Side-chain swaps in a minibinder against the phosphatase KdsC

The target was 3-deoxy-D-manno-octulosonate 8-phosphate phosphatase KdsC from a Marinimicrobia bacterium.

Target sequence: MSKTVEHRLPKIKLLITDVDGVLTDGSIYLGNDGVELKRFSIHDGAAVAFARAAGLKLAVISGRYSPATESRMKELGIDEDCYQGKLNKVKIYDELCQKYDLKDDEVAYIGDDLIDAAVMEKVGIAIAVRDAHPFIKEIAHHCTEAVGGKGAFREAVELILKGQGLYEETLKTIRNRIASKDE

Starting binder sequence: HRLSKAERERAIREEAERLAKRGYSAQNIFEIVFEAFRRLTAEEFRLIADLLDELGVDPNQPPIRQ

In silico complex, binder last:
């Protein structure tokens, strides 16, 4: 992790994620009658729980619209700031910054493809998944070791929480909740 | 032959519009224009995105087949 990323991580209040190629591996499973399925990682679901427990705000901007994404975001409880079918991601980014009174250096974005480039060049921390487009990896401040749909989003959440000194505290909080419920 | 900023932006818009009218997906339009013009700026990526919104390009619904 570069010293530039280490300096920026404490300022981050919002993590914005793409869906296809970040929360998924970029595959679209097409069946008869136009049914479209997506595969989401359970580990990314745990990462959402960590972010919430730590007070890290989450938002989703997808160029593609999919009912599967809508269902997953509702299941995870992050559907309030889930924007699908948005080709101009900078417009949505600007709206989110206004909504939460955030500066560019308070936002992290994780993406994988050229549609993400304009936002990634604005944010305080731009994160590319390992299998992102070469140009996206070039402009990113950090590249994950995990590929999209295989823990890249979880890695980004952990990077931020560890850089803020919140990861171990958050982990203890979640473990205590689980132990109480198991009783 | 070097294009002015305005000439380059016009060429980018024309190519993106041509591809949109031929039914290419937004993802493929970004990829094809990126390859054709080499190393787009953030402003140029936004130009393409704004154009596709103005043209009503479907983010991911397949064309209605007849």
């Amino acid at each position: 992790m570069s010293k530039t990323v280490e300096h920026r991580l404490p300022k981050i209040k919002l993590l914005i994620t793409d869906v296809d190629g970040v929360l998924t591996d970029g595959s679209i499973y097409l069946g008869n009658d136009g049914v479209e399925l997506k595969r989401f990682s359970i580990h990314d679901g745990a990462a959402v729980a960590f972010a919430r427990a730590a007070g890290l705000k989450l938002a989703v901007i997808s160029g593609r619209y999919s009912p599967a994404t809508e269902s997953r975001m509702k299941e995870l409880g992050i559907d309030e700031d889930c924007y699908q079918g948005k080709l101009n991601k900078v417009k949505i980014y600007d709206e989110l910054c206004q909504k939460y009174d955030l500066k560019d250096d308070e936002v992290a974005y994780i993406g994988d493809d050229l549609i993400d480039a304009a936002v990634m060049e604005k944010v305080g921390i731009a994160i590319a998944v390992r299998d992102a487009h070469p140009f996206i990896k070039e402009i990113a401040h950090h590249c994950t070791e995990a590929v999209g749909g295989k823990g890249a989003f979880r890695e980004a959440v952990e990077l931020i929480l560890k850089g803020q000194g919140l990861y171990e505290e958050t982990l203890k909080t979640i473990r205590n909740r689980i132990a109480s419920k198991d009783e | 032959h070097r294009l002015s900023k305005a000439e380059r932006e016009r060429a980018i818009r024309e190519e993106a519009e041509r591809l949109a009218k031929r039914g290419y997906s937004a993802q493929n339009i970004f990829e094809i224009v990126f390859e054709a013009f080499r190393r787009l700026t953030a402003e140029e990526f936004r130009l393409i995105a704004d154009l596709l919104d103005e043209l009503g390009v479907d983010p991911n619904q397949p064309p209605i087949r007849q």

All structures and binding outcomes described here were computed predictions, with no experimental measurements behind them.

The first trial combined Phe30Gln, Asp53Ile and Asn60Lys in the binder. Phe30, in helix 2, had rested on target Ile115, and Asp53, in helix 3, had grazed target Leu87, Asn88 and Lys91. The loop residue Asn60 had lain against target Arg64 and Tyr65, hydrogen-bonding to the latter's backbone. The variant was predicted to be a far worse binder. No reliable pose emerged, perhaps partly because glutamine covers a nonpolar surface poorly. The starting design remained the parent sequence, on which further swaps were made.

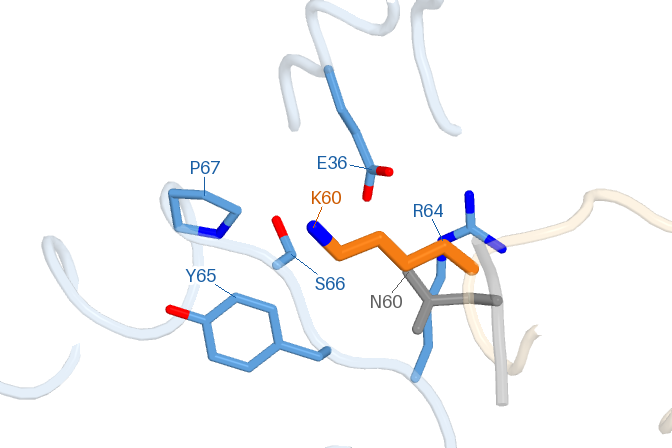
Asn60Lys near target Arg64 and Tyr65, with the old side chain gray, the new one orange and target residues blue. Throughout, dashed lines are the polar contacts of just the one model drawn; the text counts only contacts that most of the models share.

The second trial made Leu40Asn, Arg46Lys and Val57Phe. The binder's loop residues Leu40 and Val57 had brushed target Phe135 and Leu87, respectively, while Arg46 in helix 3 had leaned on target Val90. The prediction flagged a large affinity loss, and the swaps were dropped. With no dependable pose, the loss could not be traced to any one of them.

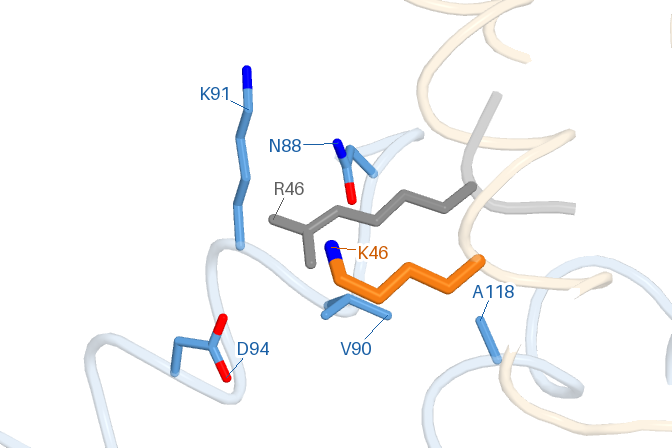
Arg46Lys near target Asn88, Val90 and Asp94.

The third trial introduced Gln27Lys, Pro59Leu and Asn60Asp. Gln27, in binder helix 2, had hydrogen-bonded to target Asp113. In the binder's loop, Pro59 had touched target Gly85 and Leu87, and Asn60 target Arg64 and Tyr65. The modelled grip was tighter than before, and this variant became the parent sequence. Lys27 formed a salt bridge with target Asp113, and Leu59 lay against target Gly63, Arg64 and Leu87. Asp60 paired with target Arg64, although it also approached the like charge of target Asp20. Elsewhere, binder Phe30, Ala49 and Asp50 gained packing against target Leu114, Leu87 and Asn88, respectively. Complementary charges and broader nonpolar contact may both have helped.

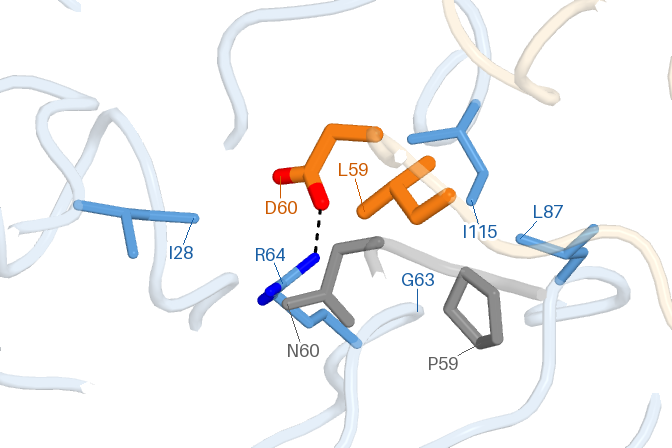
Pro59Leu and Asn60Asp beside target Gly63, Arg64 and Leu87.

The fourth trial joined Glu31Asp, Phe45Tyr and Arg46Gln. Glu31, in binder helix 2, had hydrogen-bonded to target His133. In helix 3, Phe45 had nestled against target Leu114, Ala117 and Phe135, and Arg46 against target Val90. The computed binding outlook was negative, so the parent sequence stood. The variant could not be placed with confidence. A shortened reach at position 31 or added polarity at position 45 could have contributed.

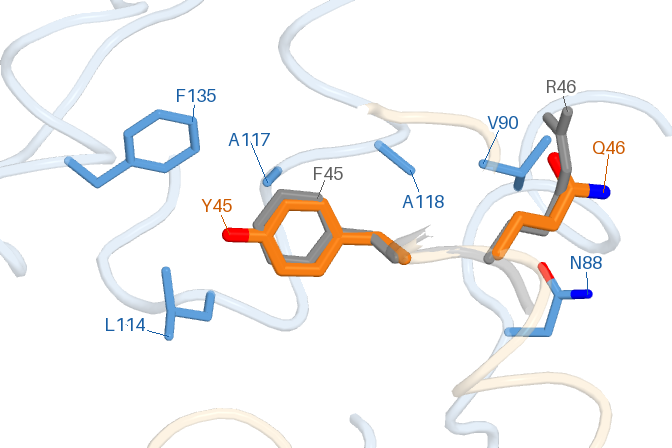
Phe45Tyr and Arg46Gln with target Val90, Leu114, Ala117 and Phe135.

The fifth trial made Asp53Thr alone. In the parent sequence, binder Asp53 had touched target Leu87 and hydrogen-bonded to the backbone of Leu87 and Asn88. The variant was predicted to bind far worse and was set aside. It had no convincing pose, which suggested that threonine's hydroxyl could not replace a carboxylate as a partner for the target backbone.

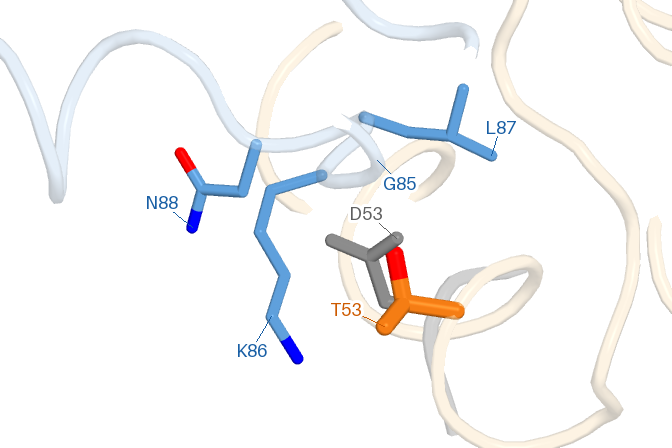
Asp53Thr beside target Lys86, Leu87 and Asn88.

The sixth trial combined Thr41Val, Phe45Arg and Gln61His. The binder's loop residues Thr41 and Gln61 had only skimmed target Glu121 and Arg64, respectively, whereas Phe45 had covered target Leu114, Ala117 and Phe135. A large affinity loss was predicted, and none of the swaps was kept. No clear binding mode remained. Placing a charge on a hydrophobic patch was the likeliest cause, though that swap was not tested alone.

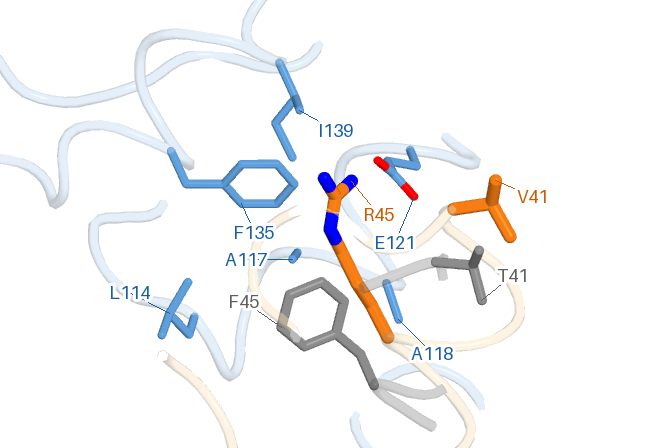
Phe45Arg and Thr41Val near target Leu114, Glu121 and Phe135.

The seventh trial was Ala42Tyr. Ala42, in binder helix 3, had sat against target Ala118 and Glu121, with a backbone hydrogen bond to the latter. The expected grip was much looser, and alanine stayed. No trustworthy pose was found, probably because a methyl group's space could not hold an aromatic ring.

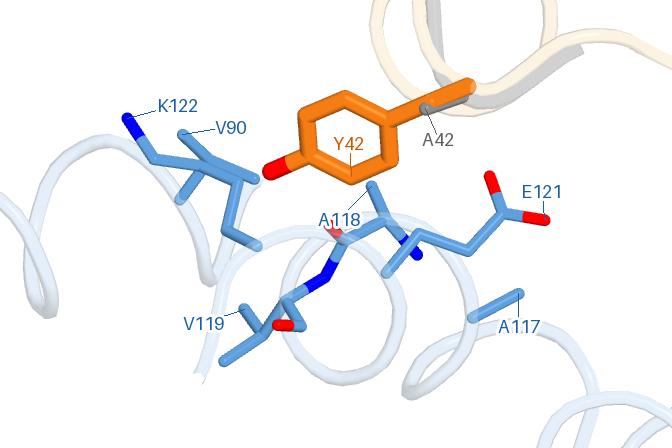
Ala42Tyr near target Ala118, Glu121 and Lys122.

The eighth trial, Ala49Trp, changed a residue farther along that helix, which had contacted target Leu87 and Asn88. The predicted outlook for binding was strongly negative, and the swap was discarded. The binder had no settled placement. Tryptophan's bulk presumably held the helix away from the target loop.

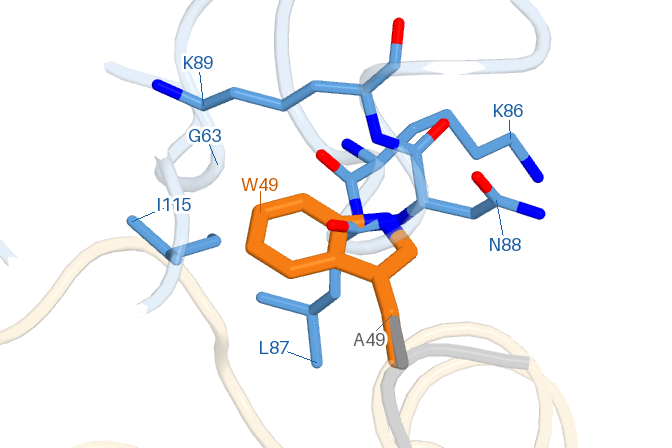
Ala49Trp beside target Leu87, Asn88 and Ile115.

The ninth trial applied Phe45Tyr by itself, adding a hydroxyl to the binder ring that had faced target Leu114, Ala117 and Phe135. The variant was modelled as a worse binder, so phenylalanine was retained. Its pose was uncertain, but the hydroxyl may have lacked room or a hydrogen-bond partner. This swap alone could have accounted for the fourth trial's loss, although that did not clear the other two.

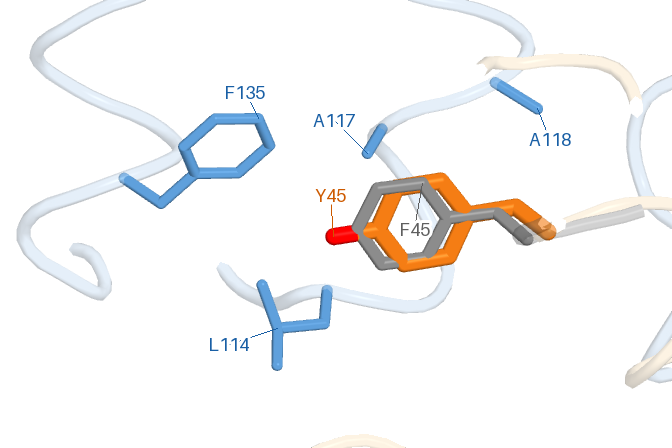
Phe45Tyr with target Leu114, Ala117, Ala118 and Phe135.

The tenth trial was Asp60Ala. Binder Asp60 had formed a salt bridge with target Arg64 while lying near target Asp20. Predicted affinity was about unchanged, and the parent sequence was kept. Ala60 only grazed target Ile28 and Arg64, but binder Asp58 took up a salt bridge with that arginine. This replacement, along with relief of the repulsion, may have offset the loss.

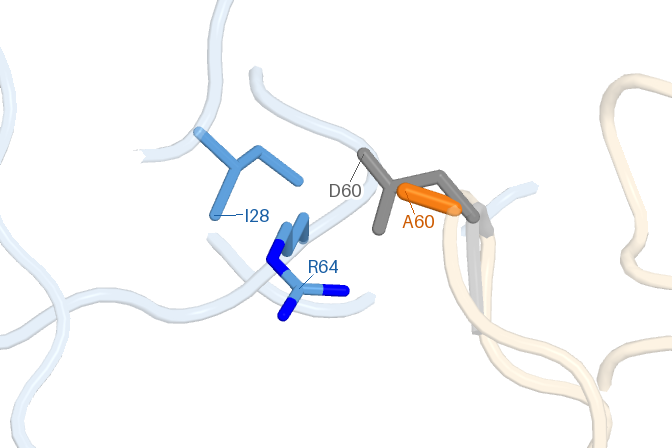
Asp60Ala near target Ile28 and Arg64.

The eleventh trial made Asp58Pro, at a binder loop position with no lasting target contact in the parent sequence. The computed grip was tighter, and the swap was carried forward. Pro58 made no lasting contact either, so contacts did not explain the gain. Proline restricts the backbone and may have steadied the loop bearing Leu59 and Asp60.

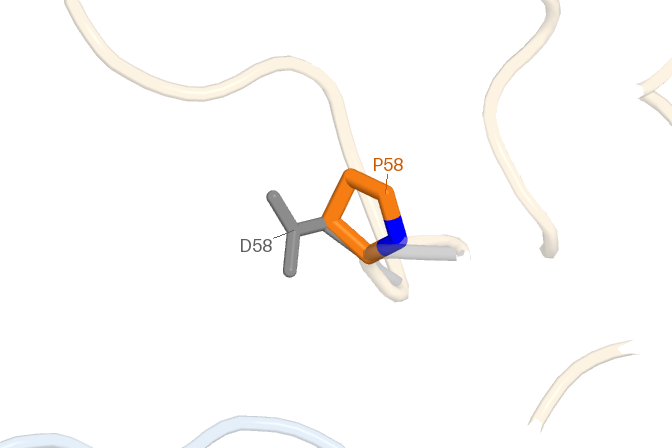
Asp58Pro, with no target residue near enough to be drawn.

The twelfth trial was Asp53Lys. Binder Asp53 had rested on target Lys86 and Leu87 while hydrogen-bonding to the backbone of Leu87 and Asn88. The modelled binding outlook was sharply negative, and aspartate stayed. No reliable pose was obtained. Like the threonine result, this pointed to a need for the carboxylate, since lysine's charged amine cannot accept hydrogen bonds.

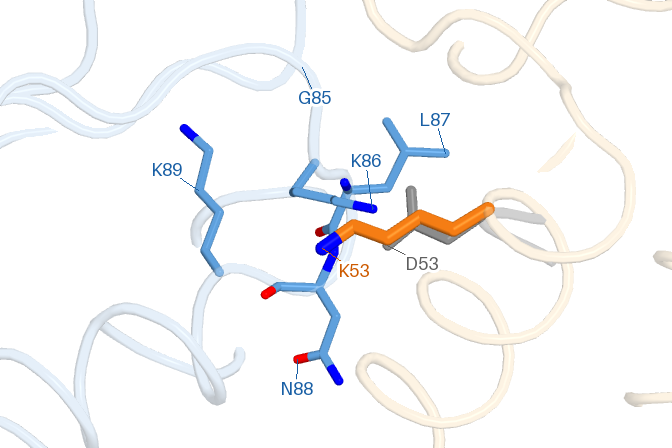
Asp53Lys beside target Lys86, Leu87, Asn88 and Lys89.

The thirteenth trial paired Glu15Arg with Arg46Val. Glu15, in binder helix 1, had made no persistent target contact, and Arg46 had leaned on target Val90. The variant was predicted to bind better and became the parent sequence. Arg15 stayed off the interface, and Val46 kept the contact with target Val90. Binder Asp50 lost its packing against target Asn88, as did binder Leu59 and Asp60 against target Arg64. A compact nonpolar residue may have suited Val90 better, but the two swaps were not separated.

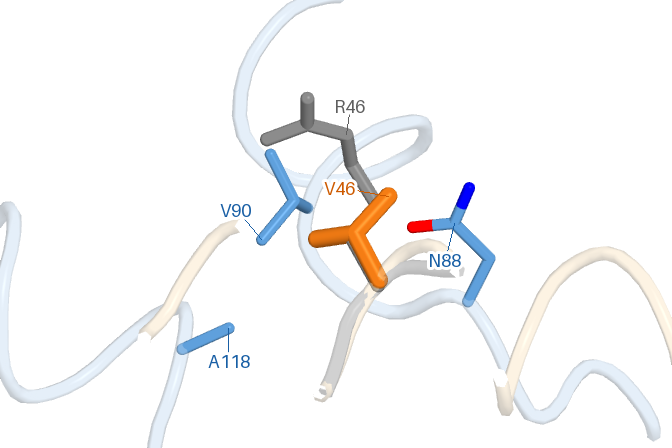
Arg46Val near target Asn88, Val90 and Ala118.

The fourteenth trial made Arg2His near the binder's amino terminus, with Asn28Asp and Glu35Arg in helix 2. None of the old residues had consistently touched the target. The prediction flagged an affinity gain, and all three swaps entered the parent sequence. The new residues also lacked stable contacts, although binder Leu59 regained its packing against target Arg64. The contacts gave no direct explanation.

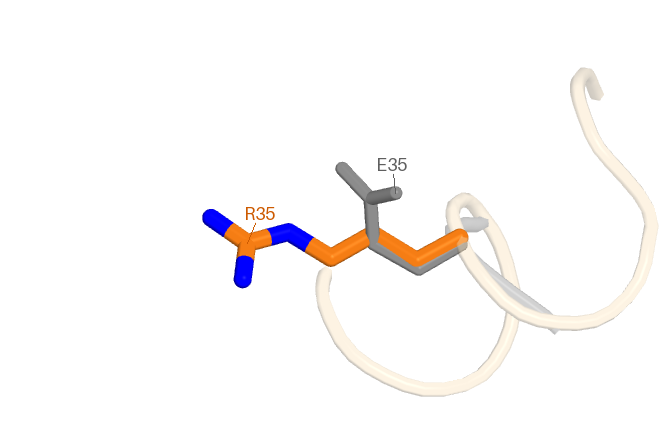
Glu35Arg, with no target residue within drawing range.

The fifteenth trial combined Phe45Leu, Leu59Ala and Asp60Ile. Binder Phe45 had covered target Leu114, Ala117 and Phe135, Leu59 had met target Gly63, Arg64 and Leu87, and Asp60 had paired with that arginine. The predicted grip was looser, and the swaps were dropped. Leu45 reached only target Leu114, Ala59 lost target Leu87, and binder Val46 left target Val90. Ile60 traded the salt bridge for packing against target Asp20, Ile28 and Arg64, while binder Asp50 gained a salt bridge to target Lys91. These additions apparently did not repay the lost hydrophobic coverage.

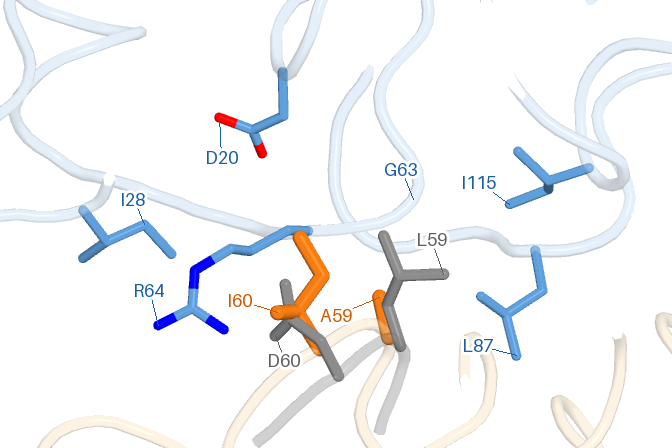
Leu59Ala and Asp60Ile with target Asp20, Ile28, Arg64 and Leu87.

The sixteenth trial joined Arg10Ala and Arg65Asp. Arg10, in binder helix 1, had held no regular target contact, and Arg65, in the tail, had brushed target Asp33. The computed binding outlook was neutral, and the parent sequence stood. Neither new residue engaged the target, suggesting that these positions contributed little.

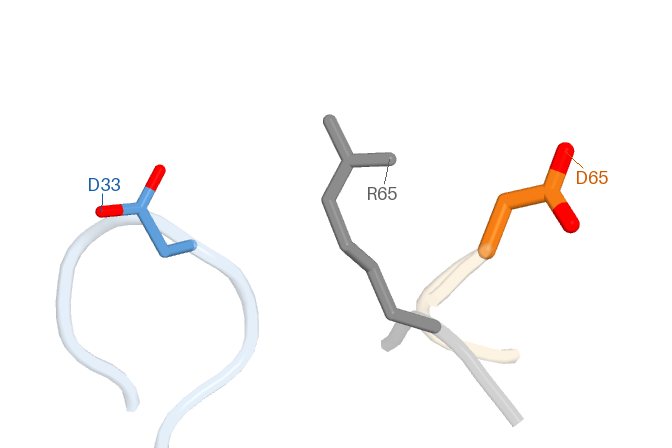
Arg65Asp near target Asp33.

The seventeenth trial made Phe34Trp, Arg39Gln and Asp53Ser. Phe34, in binder helix 2, had lain against target Leu114, His133 and Phe135. Arg39, in the following loop, had touched target Phe135 and formed a salt bridge with target Glu138, and Asp53 had held the target backbone at Leu87 and Asn88. The variant was predicted to be a far worse binder and was rejected. The pose shifted, Trp34 retained only target Phe135, and Gln39 and Ser53 disengaged. Binder Leu52 lost target Leu87, while binder Glu31 moved away from the like charge of target Asp113. Several anchors had probably been weakened together.

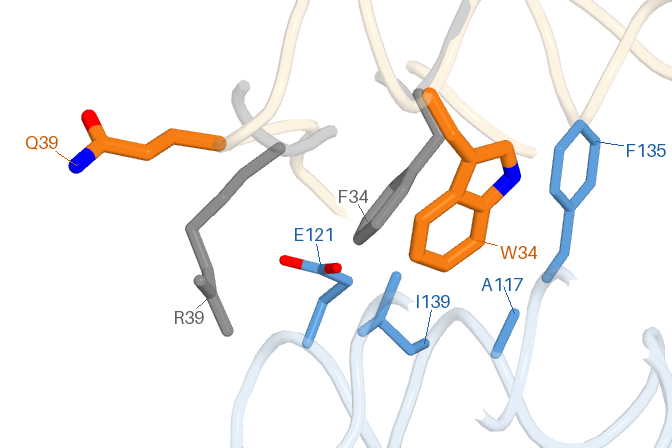
Phe34Trp and Arg39Gln near target Glu121, Phe135 and Ile139.

The best design came from the fourteenth trial and was predicted to bind far better than the start, with a confidently modelled interface. It carried Arg2His, Glu15Arg, Gln27Lys, Asn28Asp, Glu35Arg, Arg46Val, Asp58Pro, Pro59Leu and Asn60Asp.

Final binder sequence: HHLSKAERERAIRERAERLAKRGYSAKDIFEIVFRAFRRLTAEEFVLIADLLDELGVPLDQPPIRQ

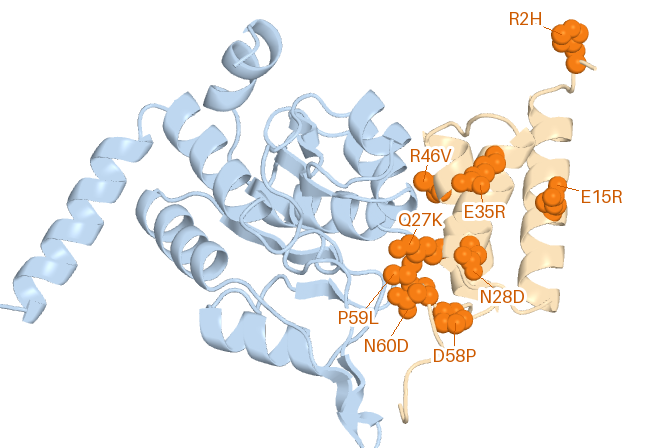
The whole final complex, with the target pale blue, the binder pale orange and side chains that differ from the start as orange spheres.

The predictions favored a hydrophobic center, with binder Phe30, Phe34 and Phe45 covering target Leu114, Ile115, Ala117 and Phe135. They also favored small residues at binder positions 42 and 49, and aspartate at 53 to hydrogen-bond to the backbone of target Leu87 and Asn88. Nonpolar Val46 and Leu59 suited target Val90 and Leu87, although each arrived with other swaps, whereas proline at binder position 58 helped on its own.

Around this center, the favored design paired binder Lys27, Arg39 and Asp60 with target Asp113, Glu138 and Arg64, respectively, though Asp60 was dispensable while binder Asp58 could take its place. The predictions argued most clearly against bulky rings at binder positions 42 and 49, added polarity at 45, and loss of the carboxylate at 53.